User: The target is the contact-dependent growth inhibition system immunity protein.

Target sequence: MPFDPRLTLEQLEGEKWSPPAPHSTTLERSVADLRGRPVDSLSAWELARLIGQKIGLKFLVPYALERLLAEREQGLMFLDDDLLTALLRCGEFFRENEASLAAKLLAFAESLDDEGPYLPPLIEKFRCETSR

Starting nanobody: QVQLQESGGGLVQAGGSLRLSCAASGRPLSDFNFGWFRQAPGKEREFVAAISGSKGIKNYADSVKGRFTISRDNAKNTVYLQMNSLKPEDTAVYYCAAKLSSNPEPGDVYWGQGTQVTVSS

The predicted pose of the binder on its target:
Amino acid sequence: MPFDPRLTLEQLEGEKWSPPAPHSTTLERSVADLRGRPVDSLSAWELARLIGQKIGLKFLVPYALERLLAEREQGLMFLDDDLLTALLRCGEFFRENEASLAAKLLAFAESLDDEGPYLPPLIEKFRCETSR
Amino acid sequence: QVQLQESGGGLVQAGGSLRLSCAASGRPLSDFNFGWFRQAPGKEREFVAAISGSKGIKNYADSVKGRFTISRDNAKNTVYLQMNSLKPEDTAVYYCAAKLSSNPEPGDVYWGQGTQVTVSS
């Protein structure tokens, strides 16, 4: 379902997190800060960080995939590999919640002409997870 | 302070090969996602090939798949485009472009000045 990307994850989830403790890790502080920013202000790398921590997936997965695919459609083919790989690591979420989007991500990833060590194993894992 | 310098263009017969180079200065290659673009006279600039900065994931336009290969050499801070089986329709000015990872800084696209490739029949 579409949402207003000018909203924050805090607003979309209806939950305020307590401020991080003073001795919190850099990651804990970063994630807390990112939840308080409008989704449309997040960079691809910031989206990848949240998705990698499995935060906000209901909203961020469809948003991030649309963003990834739109660059391809506009001929601006700079690939944000952190975002791509973060999405490919969410196979269980895709299987349980977004089966049609799983097919789109798989097709996009398979269309890349990459024979390096990172992408083929991630694609295979994602394919297995999303096919049950 | 990022500068991109292309080289390797020229005149070549159809069926021949060229290798373009894009030397980067100011920052390491790993800070950027790289692309090659081309623009023929009277046409819009079009994507040719890209290589991502973090994991080196490659992507090619359908029109060049199997003929062109993008690569990089981090020690020389240089990205390459190997162009084989060249055709007259490959004639264009070729541009190297780099986009800074959008974290921790918002990135602009940095463009080289372009290098002419002319493929004669």
């Amino acid at each position: 379902m579409p949402f207003d990307p000018r909203l924050t994850l805090e607003q979309l989830e209806g939950e305020k997190w307590s401020p991080p403790a003073p001795h919190s890790t850099t990651l804990e502080r970063s994630v807390a800060d990112l939840r308080g920013r409008p989704v449309d202000s997040l960079s691809a790398w910031e989206l990848a960080r949240l998705i990698g921590q499995k935060i906000g997936l209901k909203f961020l997965v469809p948003y991030a995939l649309e963003r990834l695919l739109a660059e391809r459609e506009q001929g601006l083919m700079f690939l944000d590999d952190d975002l791509l790989t973060a999405l490919l690591r969410c196979g269980e979420f895709f299987r349980e919640n977004e089966a049609s989007l799983a097919a789109k991500l798989l097709a996009f990833a398979e269309s890349l002409d990459d024979e390096g060590p990172y992408l083929p194993p991630l694609i295979e894992k994602f394919r297995c997870e999303t096919s049950r | 302070q990022v500068q991109l310098q292309e080289s390797g263009g020229g005149l070549v017969q159809a069926g021949g090969s060229l290798r373009l180079s894009c030397a980067a200065s100011g920052r390491p290659l790993s800070d950027f996602n790289f692309g090659w673009f081309r623009q023929a006279p009277g046409k819009e600039r079009e994507f040719v090939a890209a290589i991502s900065g973090s994991k080196g994931i490659k992507n090619y336009a359908d029109s060049v798949k199997g003929r062109f290969t993008i690569s990089r050499d981090n020690a020389k801070n240089t990205v390459y485009l190997q162009m084989n089986s060249l055709k007259p329709e490959d004639t264009a000015v070729y541009y190297c472009a780099a986009k800074l990872s959008s974290n921790p800084e918002p990135g602009d696209v940095y463009w080289g000045q372009g290098t002419q490739v002319t493929v004669s029949s």

Advisor: All structures and binding outcomes here are a model's predictions, not laboratory measurements.

User: What do S52N and G56E do in the binder's CDR2?

Advisor: Ser52 hydrogen-bonds to target Asp81, and Gly56 grazes target Asp81 and Asp114. The mutant is far less likely to bind, by the model, and has no reliable pose. Either larger side chain may crowd the interface.

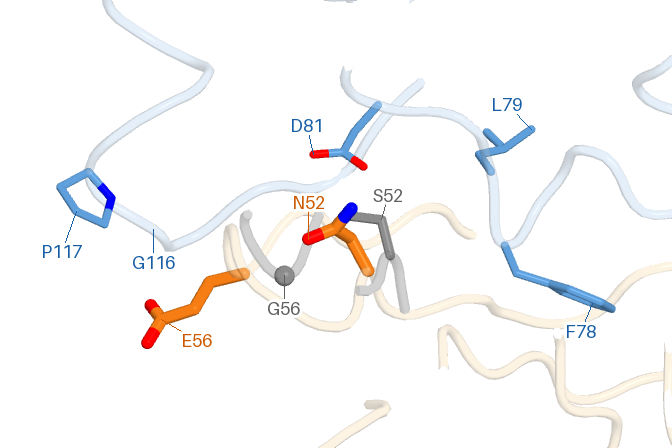
S52N and G56E near target Asp81, with old side chains gray, new ones orange and target residues blue. Only one of the repeated predictions is pictured each time, with dashes for its possible hydrogen bonds; only those that persist from model to model count as bonds in the text.

User: And S52D with S54L?

Advisor: Besides Ser52, this replaces Ser54, which brushes target Asp81 and Asp82. Predicted binding is less likely, and the pose is uncertain. An aspartate at 52 may repel target Asp81.

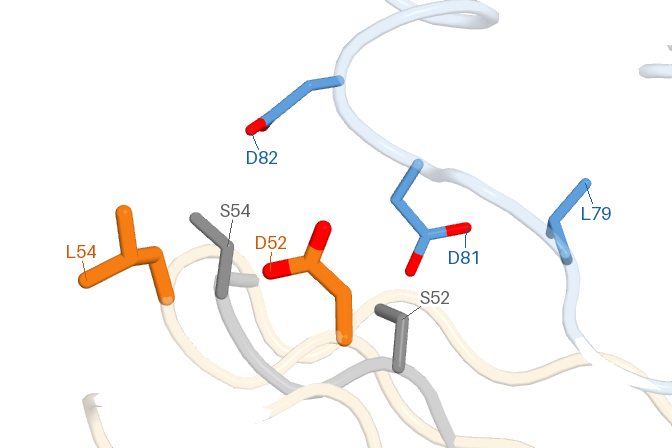
S52D and S54L beside target Leu79, Asp81 and Asp82.

User: What about N33H in CDR1 with K55Y in CDR2?

Advisor: Asn33 rests on target Phe78 and hydrogen-bonds to the target's Leu79 backbone. Lys55 lies against target Asp81, Thr85 and Tyr118, with a backbone hydrogen bond to Asp81 and a salt bridge to Asp82. The model finds this mutant more likely to bind, making it the current lead.

His33 keeps the old contacts, adding packing against target Leu79 and Asp80 and a hydrogen bond to Asp80. Tyr55 gives up only the salt bridge. Binder Ser54 gains hydrogen bonds to target Asp81 and Asp82, while binder Lys65 loses its bond to target Ser111. The rings may fit more snugly, though neither can be credited alone.

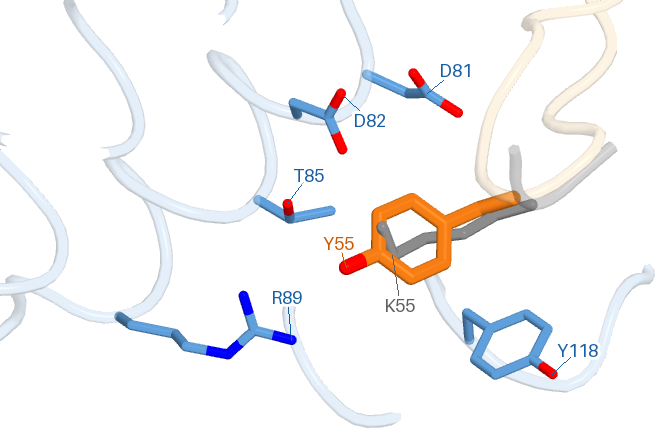
K55Y among target Asp81, Asp82, Thr85 and Tyr118.

User: How does S52W with S102G fare?

Advisor: Ser52 now touches target Leu79 as well as Asp81, and CDR3's Ser102 skims target Ser43. Binding becomes much less likely in the model, with no dependable placement. Tryptophan is probably too bulky here.

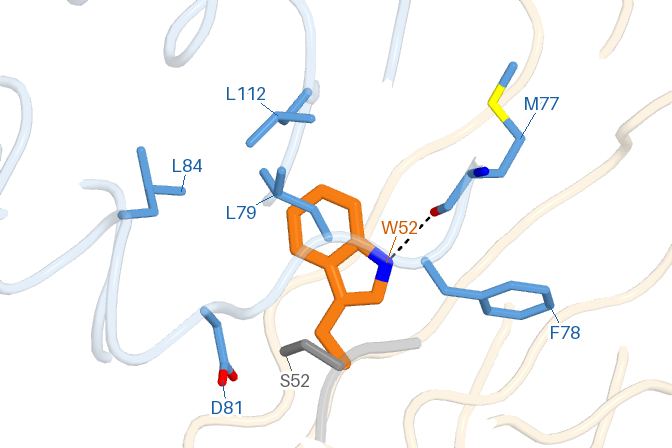
S52W amid target Met77, Phe78, Leu79 and Asp81.

User: And S54F with K99S?

Advisor: Ser54 bonds to target Asp81 and Asp82. Lys99, in CDR3, leans on target Phe78 and forms salt bridges with target Glu71 and Asp80. This mutant is predicted to be far less likely to bind. Its pose is unresolved, but removing polar partners from those acids is a plausible cause.

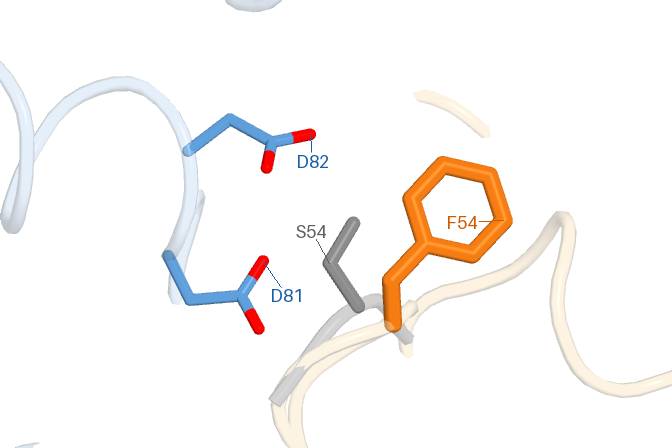
S54F, laid onto the earlier design's pose, beside target Asp81 and Asp82.

User: What happens with F34V and K99R?

Advisor: CDR1's Phe34 hardly reaches target Phe78, while Lys99 contacts that ring and target Glu71 and Asp80. By the model, binding is more likely, so both swaps join the current lead.

Arg99 keeps the Phe78 and Asp80 contacts but not Glu71, Val34 stays marginal, and binder Ser102 now meets target Trp45. Arginine's flat, charged tip may suit a ring beside an acid, or Val34 may shift the loops.

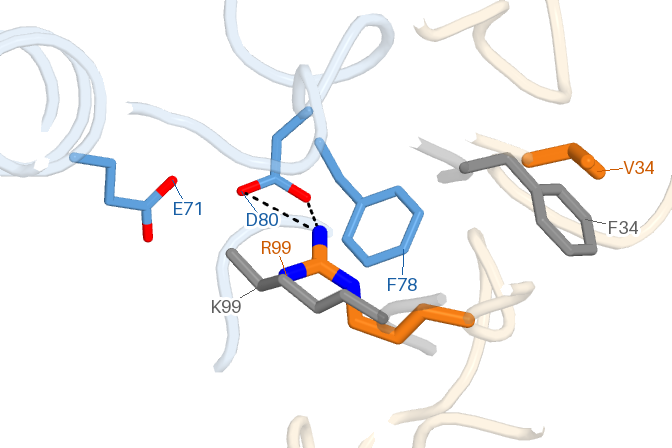
K99R and F34V with target Glu71, Phe78 and Asp80.

User: What about A97L and P106E in CDR3?

Advisor: Ala97 lightly touches target Phe78, and Pro106 target Ser43. The model rates the mutant far less likely to bind and cannot place it reliably. Leucine might crowd Phe78, or losing proline might loosen the loop.

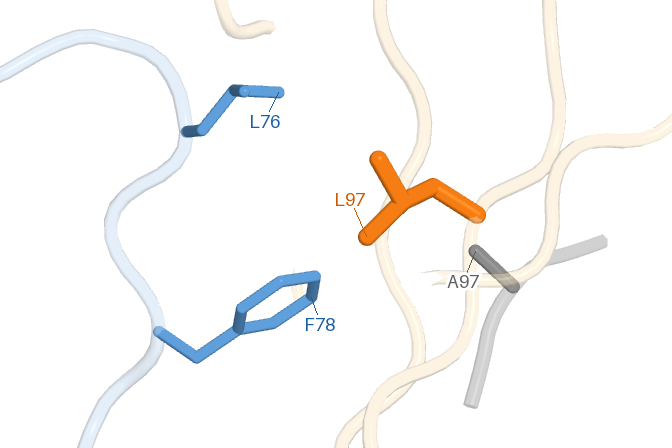
A97L near target Leu76 and Phe78.

User: And S52R with V109A?

Advisor: Ser52 bonds to target Asp81, and CDR3's Val109 sits against target Phe78. Predicted binding is much less likely, with no settled pose. Arginine may not fit despite its complementary charge, and alanine offers Phe78 less cover.

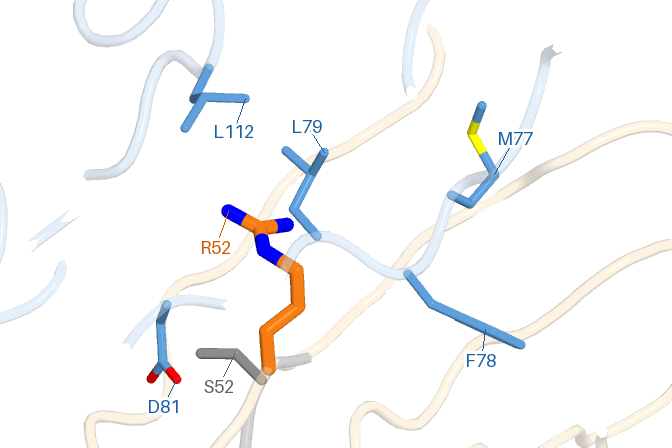
S52R near target Phe78, Leu79 and Asp81.

User: How about G35D with Y55K?

Advisor: Gly35, in CDR1, grazes target Phe78, and Tyr55 lies across target Asp81, Thr85 and Tyr118. The computed likelihood of binding drops sharply. No trustworthy pose emerges, but a charge beside Phe78 or the lost tyrosine ring could be responsible.

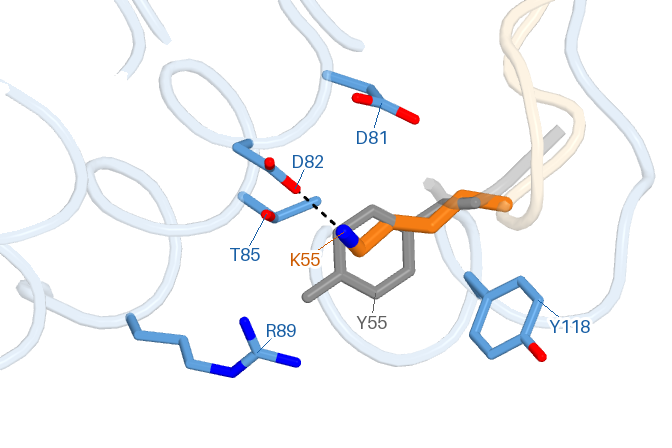
Y55K facing target Asp81, Thr85 and Tyr118.

User: What do S54Y and Y55R do?

Advisor: Ser54 bonds to target Asp81 and Asp82, next to the patch Tyr55 covers. The mutant is far less likely to bind, by the model. Tyr54 makes no lasting contact. Arg55 forms salt bridges with both aspartates but approaches target Arg89, so repulsion and Ser54's lost bonds may outweigh the gain.

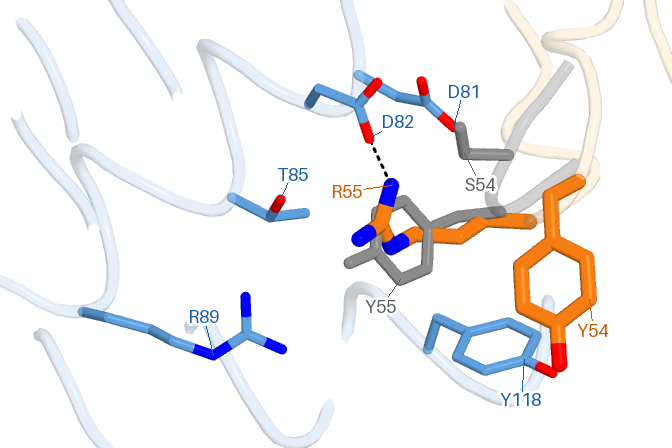
Y55R and S54Y with target Asp81, Asp82 and Arg89.

User: And Y55R with S102F?

Advisor: Tyr55 covers target Asp81, Thr85 and Tyr118, and Ser102 touches target Trp45. Modelled binding is much less likely. Arg55 again pairs with the target aspartates, but Phe102 finds no stable contact and binder Ser54 loses its backbone bond to Asp81. Salt bridges apparently do not compensate.

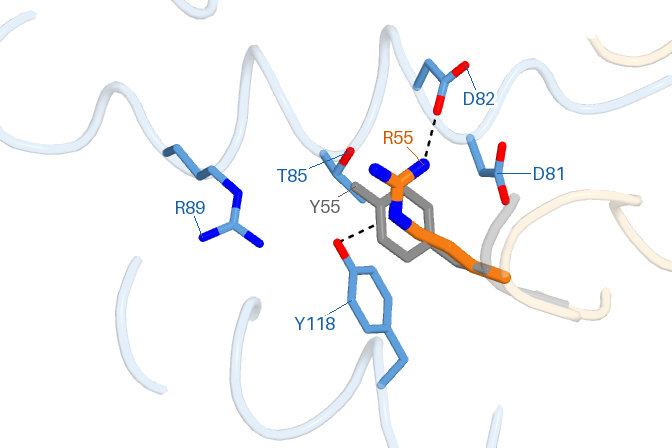
Y55R beside target Asp81, Asp82 and Tyr118.

User: What about S54R with Y55N?

Advisor: Both old residues hydrogen-bond to target Asp81 through their backbones. The predicted chance of binding falls steeply. Arg54 trades its hydrogen bonds for a salt bridge to target Asp82, while Asn55 bonds to Asp81 but misses target Thr85. Close fit may matter more than charge.

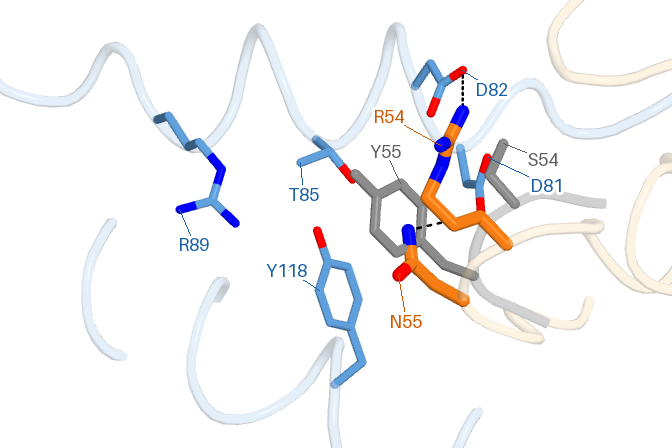
Y55N and S54R near target Asp81, Asp82 and Thr85.

User: And Y55K with R99L?

Advisor: Tyr55 covers its usual patch, and Arg99 contacts target Phe78 and Asp80. The model makes this mutant far less likely to bind. Lys55 regains the salt bridge to target Asp82, while Leu99 keeps Phe78 but cannot pair with Asp80. Losing that pairing or the tyrosine ring could explain it.

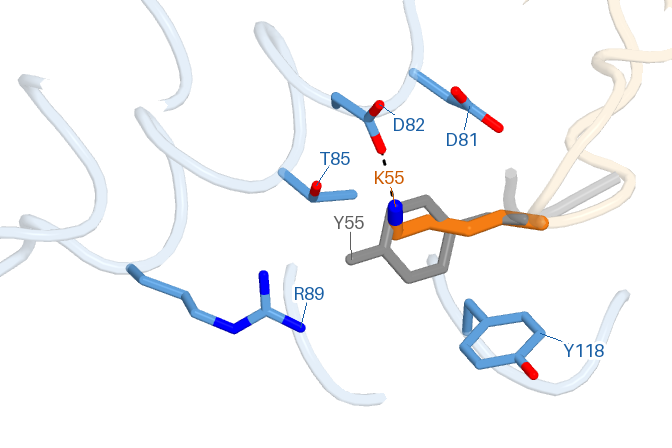
Y55K with target Asp82, Thr85 and Tyr118.

User: How does Y55R with A98S fare?

Advisor: Tyr55 spans target Asp81, Thr85 and Tyr118, whereas CDR3's Ala98 only brushes target Phe78. Binding is predicted to be far less likely. Ser98 stays peripheral. Arg55 pairs with target Asp81 and Asp82 but nears Arg89, and binder Ser54 loses its hydrogen bonds. This suggests tyrosine helps seat CDR2.

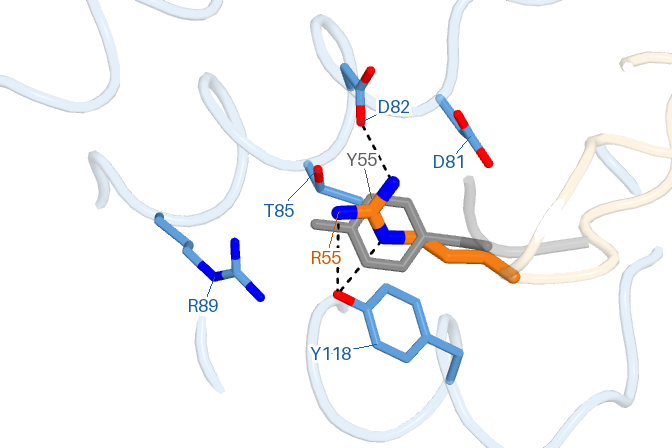
Y55R among target Asp81, Asp82 and Arg89.

User: What about S102Y and P104S in CDR3?

Advisor: Ser102 meets target Trp45, and Pro104 skims target Ser43 and Glu46. This mutant is more likely to bind, by the model, and becomes the current lead. Tyr102 rests against Trp45, while Ser104 has no persistent contact. Broader ring-to-ring packing may help, though removing proline could also reshape the loop.

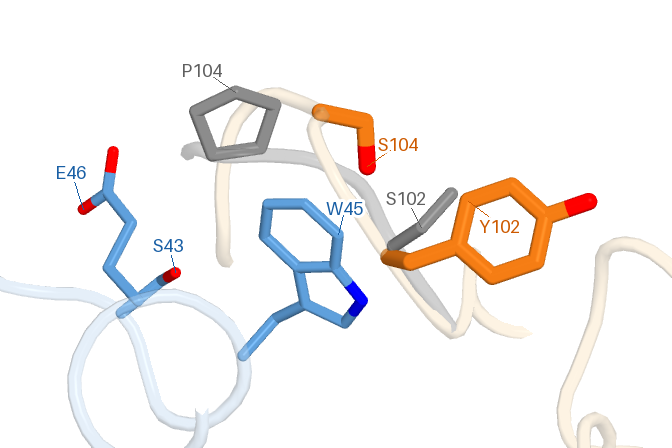
S102Y and P104S with target Ser43, Trp45 and Glu46.

User: And L29I with S101R?

Advisor: CDR1's Leu29 has no regular target contact, and CDR3's Ser101 grazes target Trp45 and Asp82. Predicted binding is about as likely as before, so the current lead stays. Ile29 remains uninvolved. Arg101 forms a salt bridge to Asp82, perhaps offset by the cost of shedding water.

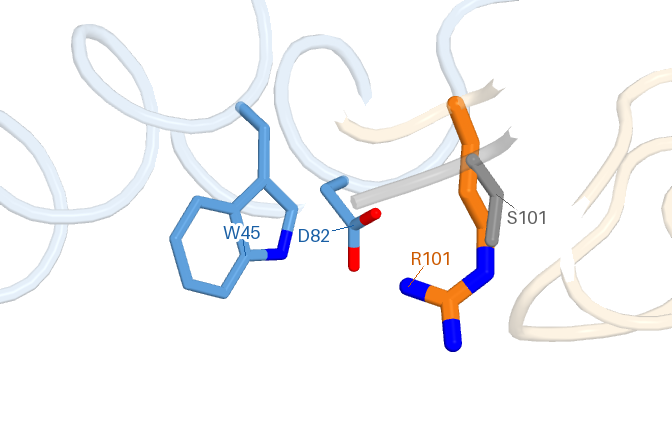
S101R near target Trp45 and Asp82.

User: What about S101R with Y102F?

Advisor: Ser101 lies at the edge of target Trp45 and Asp82, with Tyr102 against Trp45. The model sees essentially no change, and neither swap is kept. Arg101 again pairs with Asp82, and Phe102 holds the Trp45 contact, suggesting the hydroxyl is dispensable here.

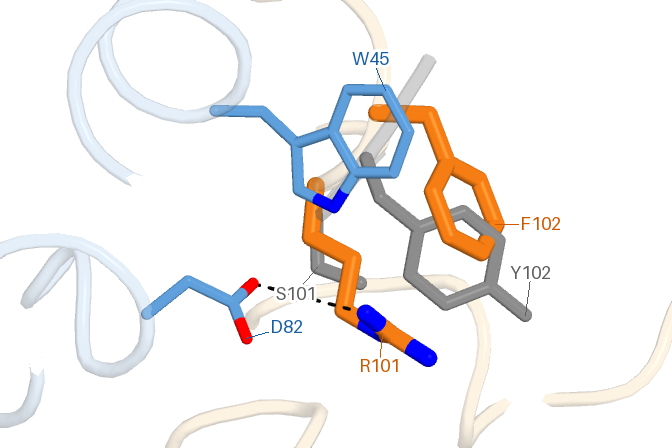
Y102F and S101R beside target Trp45 and Asp82.

User: Which design is best overall?

Advisor: The current lead, carrying N33H, F34V, K55Y, K99R, S102Y and P104S. By the model, it is far more likely to bind than the starting nanobody.

Final sequence: QVQLQESGGGLVQAGGSLRLSCAASGRPLSDFHVGWFRQAPGKEREFVAAISGSYGIKNYADSVKGRFTISRDNAKNTVYLQMNSLKPEDTAVYYCAARLSYNSEPGDVYWGQGTQVTVSS

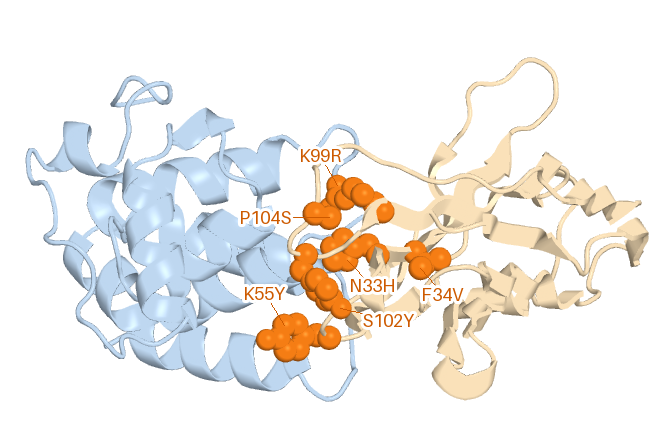
The final complex, with the target pale blue, the binder pale orange and changed side chains as orange spheres.

User: What does this target want from a binder?

Advisor: The predictions favor surrounding the target's loop residue Phe78 with binder His33, Phe37, Arg99 and Val109, with His33 bonding to the target's Leu79 backbone and a positive charge at 99 meeting Asp80. At the target's helical Asp81 and Asp82, they favor small hydrogen-bonding serines at binder positions 52 and 54, plus Tyr55 reaching target Thr85 and Tyr118. An aromatic ring at binder position 102 suits target Trp45, while binder Phe47 and Ile57 supply hydrophobic packing against target Met77 and Leu79, respectively.

They disfavor enlarging binder residues 52 or 54, trading Tyr55 for salt bridges, removing the charge at 99, and adding an acid at 35 or bulk at 97. Because every mutant pairs two swaps, these single-position preferences remain inferences.